# Shaping a nanobody against a Methanospirillum toxin-antitoxin protein

The target was a Methanospirillum protein described as the cytotoxic translational repressor of a toxin-antitoxin stability system. The site combined helix and strand residues with a loop rich in charged side chains.

Target sequence: MKVEVEIKACNFVKELPIKGRRIILKQLRRLEEPFLVSEIEKIGHDVYRLHIGRTYTVFFMIYPEGDLVRVTDILPIKTAHKRYNRFA

The binder began as this 121-residue nanobody: QVQLQESGGGLVQPGGSLRLSCAASGFTFSSDIMYWVRQAPEKGLEWVSTISYDGKYMYYADSVKGRFTVSRDNAKNTLYLQMNSLKPEDAAQYYCAKFGDGGGPGSRPYRGQGTQVTVSS

The predicted pose of the binder on its target:
Amino acid sequence: MKVEVEIKACNFVKELPIKGRRIILKQLRRLEEPFLVSEIEKIGHDVYRLHIGRTYTVFFMIYPEGDLVRVTDILPIKTAHKRYNRFA
Amino acid sequence: QVQLQESGGGLVQPGGSLRLSCAASGFTFSSDIMYWVRQAPEKGLEWVSTISYDGKYMYYADSVKGRFTVSRDNAKNTLYLQMNSLKPEDAAQYYCAKFGDGGGPGSRPYRGQGTQVTVSS
Repeated sequence: MKVEVEIKACNFVKELPIKGRRIILKQLRRLEEPFLVSEIEKIGHDVYRLHIGRTYTVFFMIYPEGDLVRVTDILPIKTAHKRYNRFA
Repeated sequence: QVQLQESGGGLVQPGGSLRLSCAASGFTFSSDIMYWVRQAPEKGLEWVSTISYDGKYMYYADSVKGRFTVSRDNAKNTLYLQMNSLKPEDAAQYYCAKFGDGGGPGSRPYRGQGTQVTVSS
């Protein structure tokens, strides 16, 4: 699948030290074949997340009709946990 | 709770066919992307096929393209894998799967117990 990164997530990555950027970019390439990535979790109807170690969480959507993964946000894990509640 | 149960495996001759089924319950089946993985002895899991939630978009590993067909019946909460022109290298335990739902650290994909496909050589 193609991987597109929205400007907000792109800007987050650009502000990281080069080591952090390289780690994230390597993990984003895995989303070209998302069904091989067992760490992916569904958190909404079309919304998924991938934890990068214990540091970051990548939020993305999978659009089969466009053969597309769209990365919508990248956050530190503490920020990401505060934003999402467990479903009841 | 999420439950997936695979069936339809068995022993088949090379060139033969099998149809695998996956009965799903405990979640809104029509809202999830579903996929098939397989595992042969002494090998890791291999992705086989994926189908979109509405059944309109299907993806296949290169090793099975043109021989396998994935489908789903959302009214029956059932996923299918039609396997034609079977080869000895297709012998494996087959699992249907869906992504985990993020219940906490260490969440993993849901999958069933699997169904065994054996191809006599």

Residues are numbered sequentially along each chain, without an antibody numbering scheme. On the target, P34, F35, L36, I40, Y48, I62 and P64 offered largely nonpolar surface, while E39, E41, K42 and E65 supplied charges. All structures here were computer models, and all effects on binding were predicted from them rather than measured. Each round changed the best design so far, called the parent, and was judged against it.

## CDR3, CDR1 and the target loop

Round 1. With F99->P/G102->R/P109->Q present, the binder's hold on the target was predicted to loosen greatly. In the parent's CDR3, F99 lay against target P34, F35, I40, Y48 and I62, P109 rested on target S38, and G102 only grazed the surface. The variant could not be placed reliably. Loss of the aromatic ring was a plausible cause, though the three changes could not be separated.

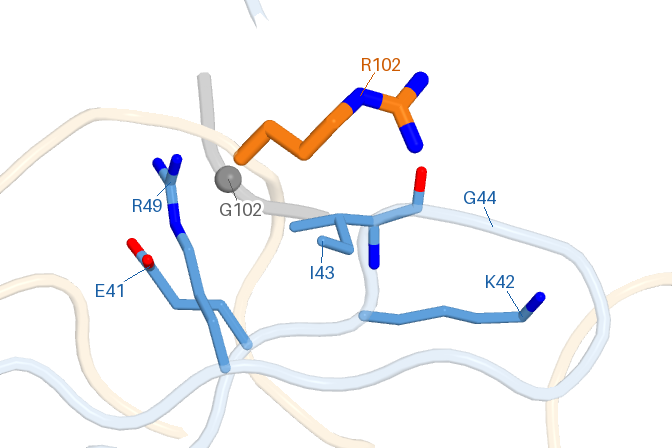
G102->R near target E41, K42 and R49, with the old side chain gray, the new one orange and target residues blue. These views use one predicted model apiece and draw its polar contacts as dashes; only those that persist from model to model count as bonds in the text.

Round 2. As long as D32->E/F99->W was included, the binder was expected to outbind the parent. W99 kept all the phenylalanine's partners, added target S38 and formed a hydrogen bond to the backbone of target V37. Tryptophan offers a broader ring and an NH donor, which probably suited this nonpolar patch edged by backbone. Binder Y59 also gained contact with target F35, whereas E32 lost the salt bridge that D32 had made to target K42. Both changes were carried forward.

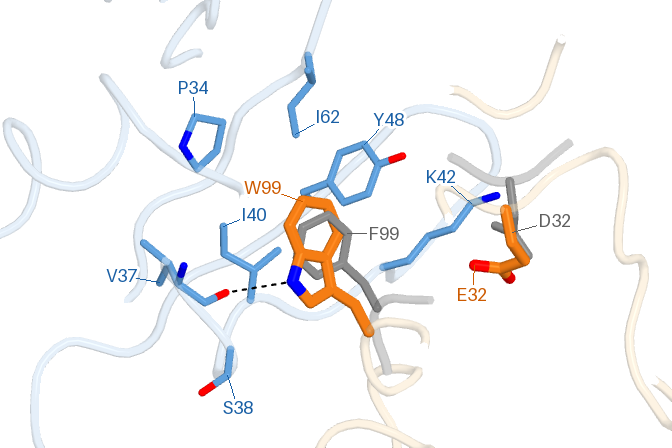
F99->W and D32->E among target P34, V37, S38, I40, K42, Y48 and I62.

Round 3. The binder was changed by S31->D/Y35->M/G100->P, and what followed was stronger predicted binding. D31 and P100 preserved backbone hydrogen bonds to target K42, binder M35 brushed target F35, and E32 settled against K42. Meanwhile, binder I33, W99 and S107 lost contacts with target F35, S38 and E41, respectively. Proline may have stiffened CDR3 in a useful shape, but the contacts gave no clear explanation. This variant became the parent.

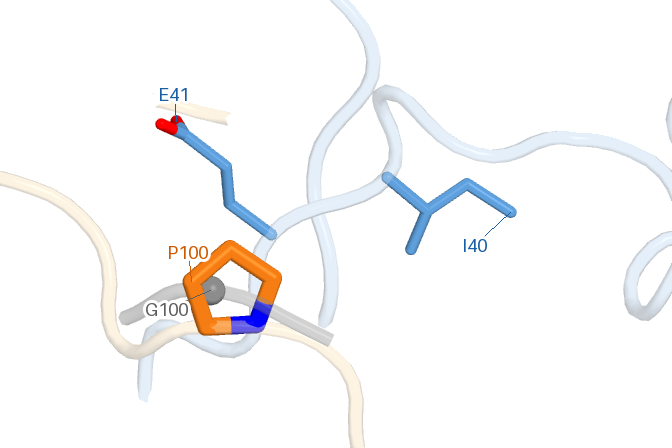
G100->P beside target I40 and E41.

## CDR2 and the surface around target P64

Round 4. The modelled effect of Y57->N was to reduce binding relative to the parent. The tyrosine had spanned target P64 and E65, while the shorter asparagine reached only P64. Binder Y53 and Y59 picked up contacts with P64, but these apparently did not make up for the ring.

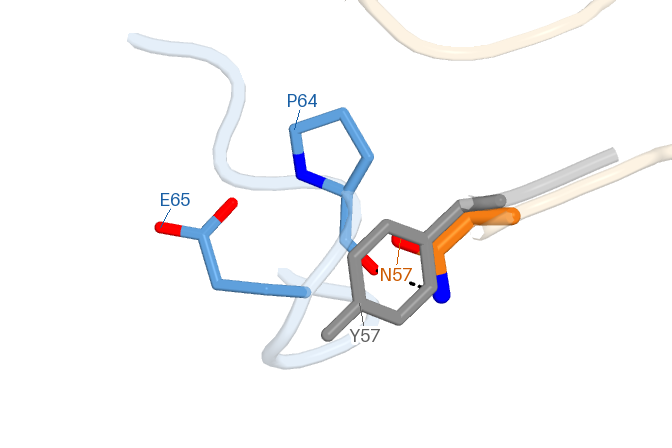
Y57->N beside target P64 and E65.

Round 5. Given T50->W, the variant was expected to fall far short of the parent. Threonine had rested on target F35, and tryptophan reached target M1 and P64 as well, but binder Y59 lost its contact with F35. The bulky ring may have crowded its neighbors, a reminder that touching more residues need not mean fitting better.

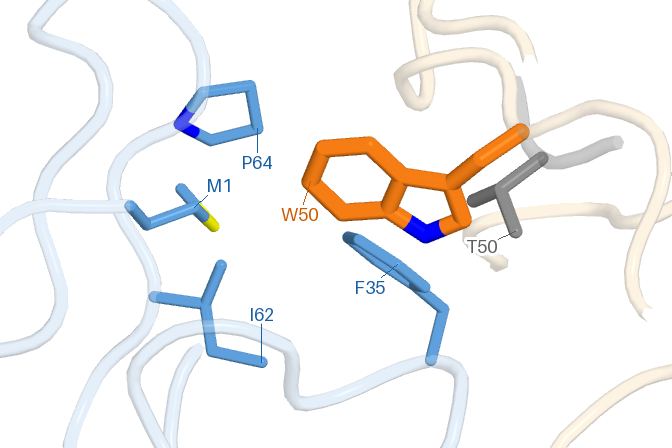
T50->W among target M1, F35, I62 and P64.

## CDR3 and the patch around target I40

Round 6. Put simply, Y53->M/W99->E/G102->W made the binder stick far less tightly in the prediction. Y53 had been peripheral, and G102 had shared a backbone hydrogen bond with target K42. No dependable arrangement emerged for the variant. Glutamate at 99 would have brought a charge into nonpolar surroundings, and tryptophan at 102 might have distorted the loop.

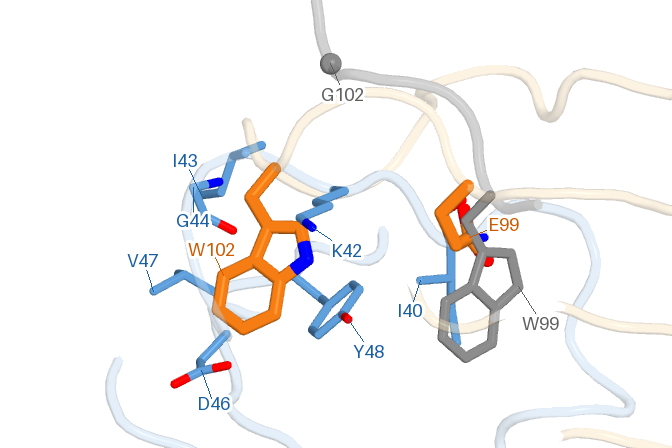
W99->E and G102->W near target I40, K42, I43 and Y48, with the variant laid onto the parent's pose.

Round 7. With D31->S/W99->L/S107->G in place, the computed hold on the target loosened sharply. The model could not settle on a binding position. In the parent, D31 had bonded through its backbone and S107 had lacked a steady partner, so suspicion fell on position 99. Leucine is hydrophobic, but has neither tryptophan's broad face nor its side-chain donor.

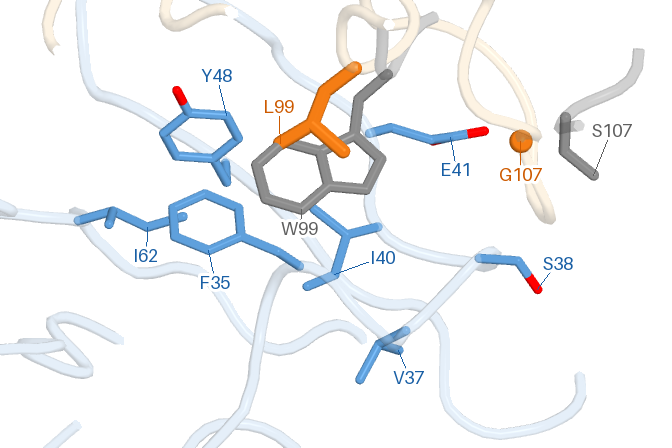
W99->L and S107->G near target F35, V37, I40, E41 and Y48.

Round 8. When W99->P/P100->G was included, the binder was predicted to underperform the parent by a wide margin. Its placement was too uncertain for new contacts to be read. Proline's small ring probably could not cover the target surface that W99 had occupied, and glycine at 100 may have slackened the backbone that bonded to target K42.

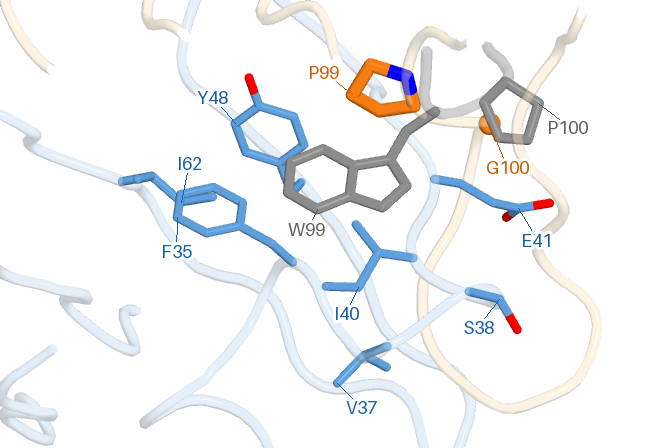
W99->P and P100->G near target F35, V37, I40 and Y48, with the variant superimposed on the parent's pose.

## Side chains around target F35 and I62

Round 9. The binder received Y59->F, and predicted binding was impaired. The ring stayed on target F35 and also met target P64, so the contacts did not explain the decline. Tyrosine 59 had hydrogen-bonded to the P64 backbone in some other designs, hinting at a role for its hydroxyl, but that bond was not seen in this parent.

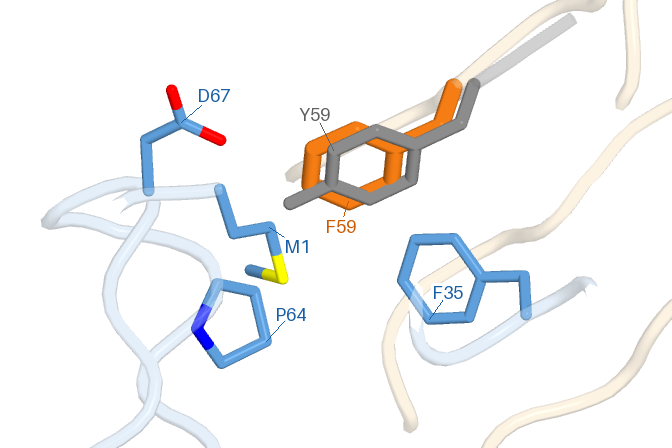
Y59->F among target M1, F35, P64 and D67.

Round 10. The computed effect of I33->F was improved engagement of the target. In the parent, this CDR1 isoleucine had leaned only on target I62. Phenylalanine kept that contact and extended to target F35, Y48 and P64. The larger, flat side chain probably filled out the nonpolar patch it shared with binder W99. The change was carried forward.

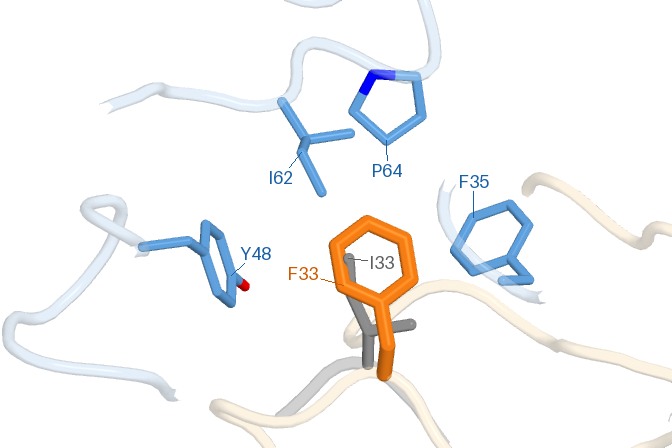
I33->F among target F35, Y48, I62 and P64.

## The charged edges of the site

Round 11. Given Y57->W/D101->Y/R108->N, the variant was expected to bind far more weakly than the parent. W57 still covered target P64 and E65, Y101 met target K42 and I43, and the binder's G103 backbone bonded to target R49. However, R108 had lain against target E39 and formed a salt bridge with target E41, while N108 merely skimmed target S38. Binder F33 also lost target Y48. Removing a positive charge beside two glutamates may have helped outweigh the gains.

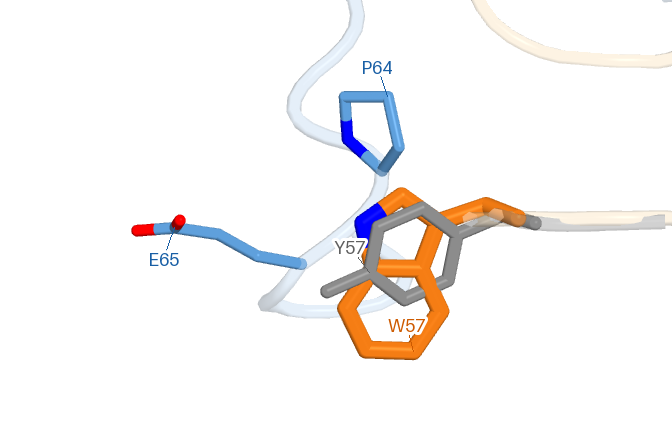
Y57->W beside target P64 and E65.

Round 12. In short, S52->R/Y57->V made the modelled binder stick much less tightly. S52 had hardly reached the target, and arginine there formed a salt bridge with target E65. Yet V57 kept only target P64, and binder F33 lost target I62. A salt bridge competes with water for its charges, and this one perhaps could not repay the lost packing.

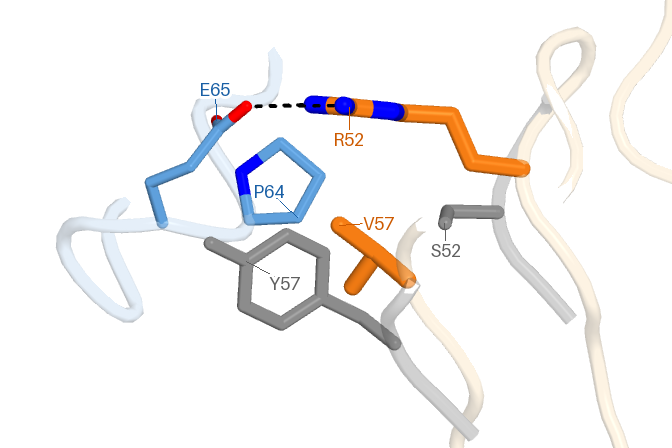
Y57->V and S52->R beside target P64 and E65.

Round 13. Once D31->G/E32->L/Y53->K was present, the predicted hold became far looser, and no trustworthy complex emerged. In the parent, target K42 was held by the backbone of D31 and a salt bridge from E32, while Y53 lightly touched target P64. Removing two acidic side chains and adding a lysine plausibly made this face less welcoming to K42.

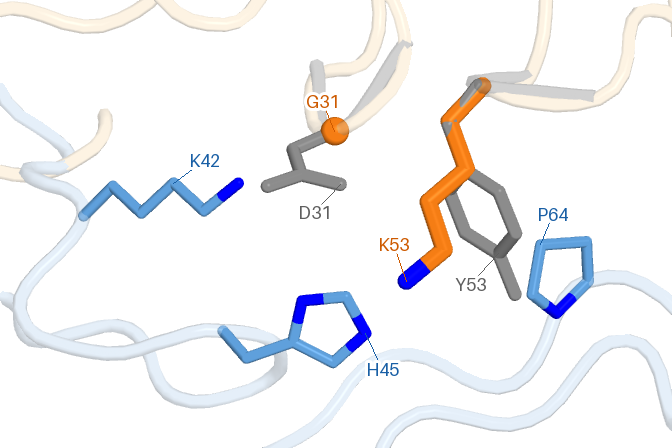
Y53->K and D31->G near target K42, H45 and P64, with the variant laid onto the parent's pose.

## The three CDRs across the site

Round 14. With F33->L/W99->Q/P109->A included, the binder was expected to trail the parent badly. F33 and W99 had jointly covered target F35, Y48 and I62, and P109 had met target S38. The variant's position could not be resolved, but losing both rings likely stripped away much of the nonpolar fit.

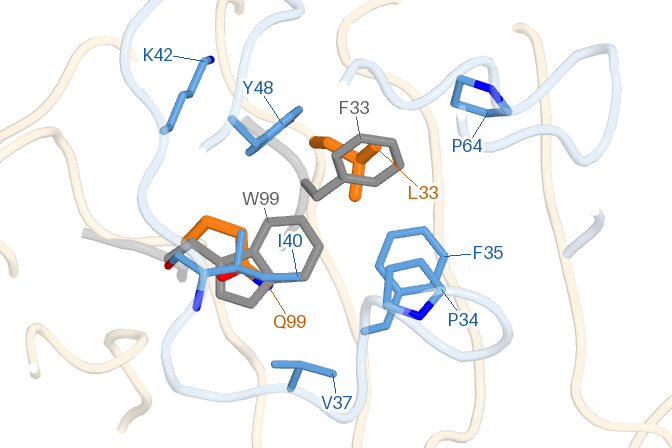
W99->Q and F33->L among target P34, F35, I40, Y48 and P64.

Round 15. The binder was changed by Y57->N/R108->H, and a drop in computed binding followed. As in round 4, N57 kept target P64 but lost E65. Histidine, shorter than arginine and mostly uncharged at neutral pH, gave up target E39 and E41 and only grazed S38. Since Y57->N had been unfavorable alone, the histidine's share remained uncertain.

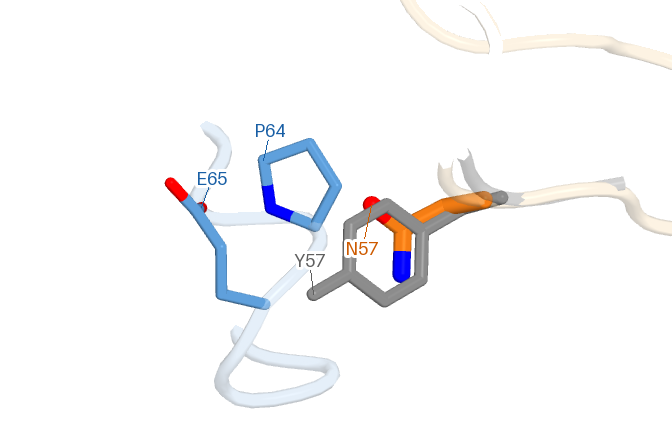
Y57->N next to target P64 and E65.

Round 16. The predicted effect of E32->D/F33->L/P109->A was a large reduction in binding. D32 preserved the salt bridge to target K42. L33, however, kept only target F35, losing Y48, I62 and P64, and A109 scarcely reached target S38. Diminished packing therefore seemed a likelier cause than the shorter acid.

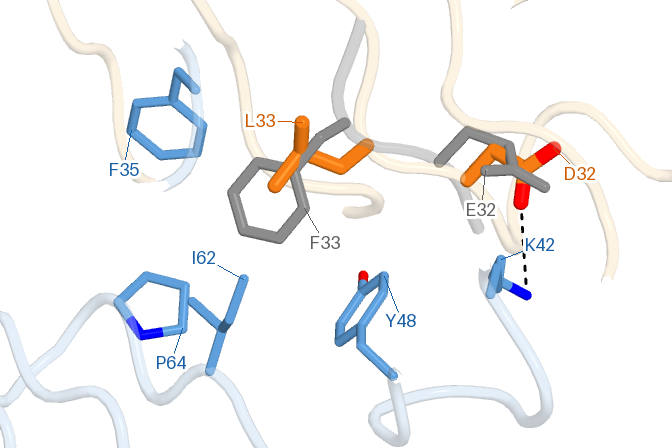
F33->L and E32->D among target F35, K42, Y48, I62 and P64.

Round 17. Given M35->Y/W99->P/R108->H, the variant was expected to fall far below the parent, and it could not be positioned with confidence. Binder M35 had made only slight contact with target F35. The heavier costs probably came from giving up both the broad packing of W99 and the salt bridge between R108 and target E41.

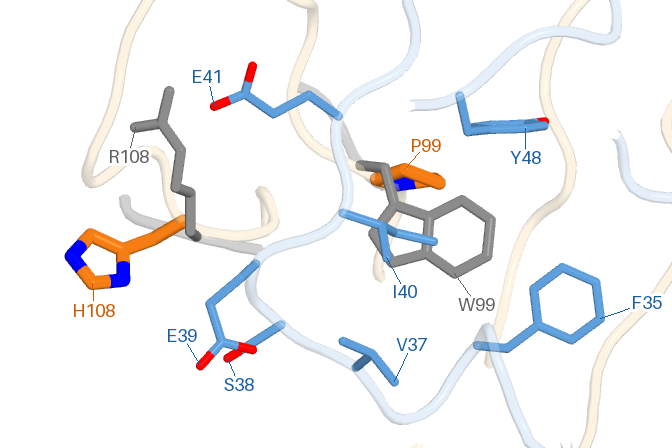
W99->P and R108->H near target F35, E39, I40, E41 and Y48.

Round 18. Put simply, D31->S left the binder predicted to stick about as before. Serine retained the backbone hydrogen bond to target K42 and also bonded to it through its side chain, with no evident benefit. A contact made through the backbone could explain why either residue served. The parent, with D31, was retained.

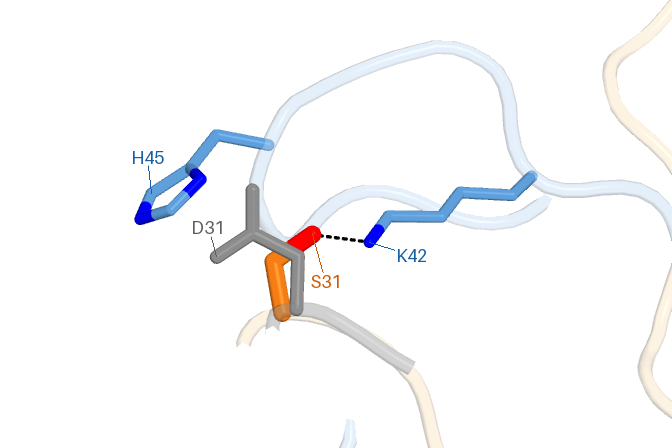
D31->S beside target K42 and H45.

Round 19. With F33->W/W99->F/P100->G present, the modelled hold weakened greatly. W33 lay against target F35, I62 and P64 and hydrogen-bonded to Y48, while G100 kept the backbone bond to target K42. F99, though, lost target P34 and I62 and the bond to the V37 backbone. The two aromatic positions did not appear interchangeable, although removing the proline may also have contributed.

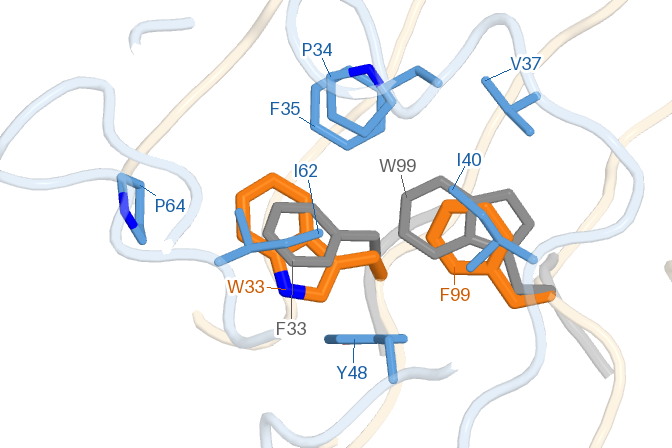
W99->F and F33->W among target P34, F35, V37, I40, Y48, I62 and P64.

## The whole interface

The best design came from round 10 and carried S31->D/D32->E/I33->F/Y35->M/F99->W/G100->P. It was predicted to bind far better than the starting nanobody, and its interface was modelled with confidence.

Final sequence: QVQLQESGGGLVQPGGSLRLSCAASGFTFSDEFMMWVRQAPEKGLEWVSTISYDGKYMYYADSVKGRFTVSRDNAKNTLYLQMNSLKPEDAAQYYCAKWPDGGGPGSRPYRGQGTQVTVSS

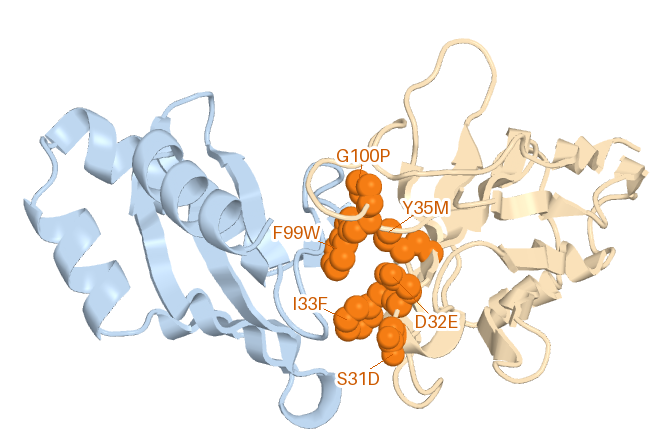
The final complex, with the target pale blue, the binder pale orange and side chains that differ from the start as orange spheres.

Above all, the predictions favored two aromatic binder residues over target F35, Y48 and I62: phenylalanine at 33 and tryptophan at 99, the latter also bonding to the target V37 backbone. Of the retained changes, only I33->F was shown to help on its own. Framework W47, a small T50 and Y59 completed the packing around target F35, and Y57 spanned target P64 and E65.

Along the target loop, the favored design matched charges, pairing binder E32 with target K42 and binder R108 with target E41, while P109 rested on target S38. Backbone groups at binder positions 31, 100 and 102 also held K42, and position 31 accepted either serine or aspartate.

The predictions argued against tryptophan at 50, asparagine at 57 and phenylalanine at 59. On the less direct evidence of combined changes, they also disfavored nonaromatic residues at 99, leucine at 33, and removing the charge at 32 or 108.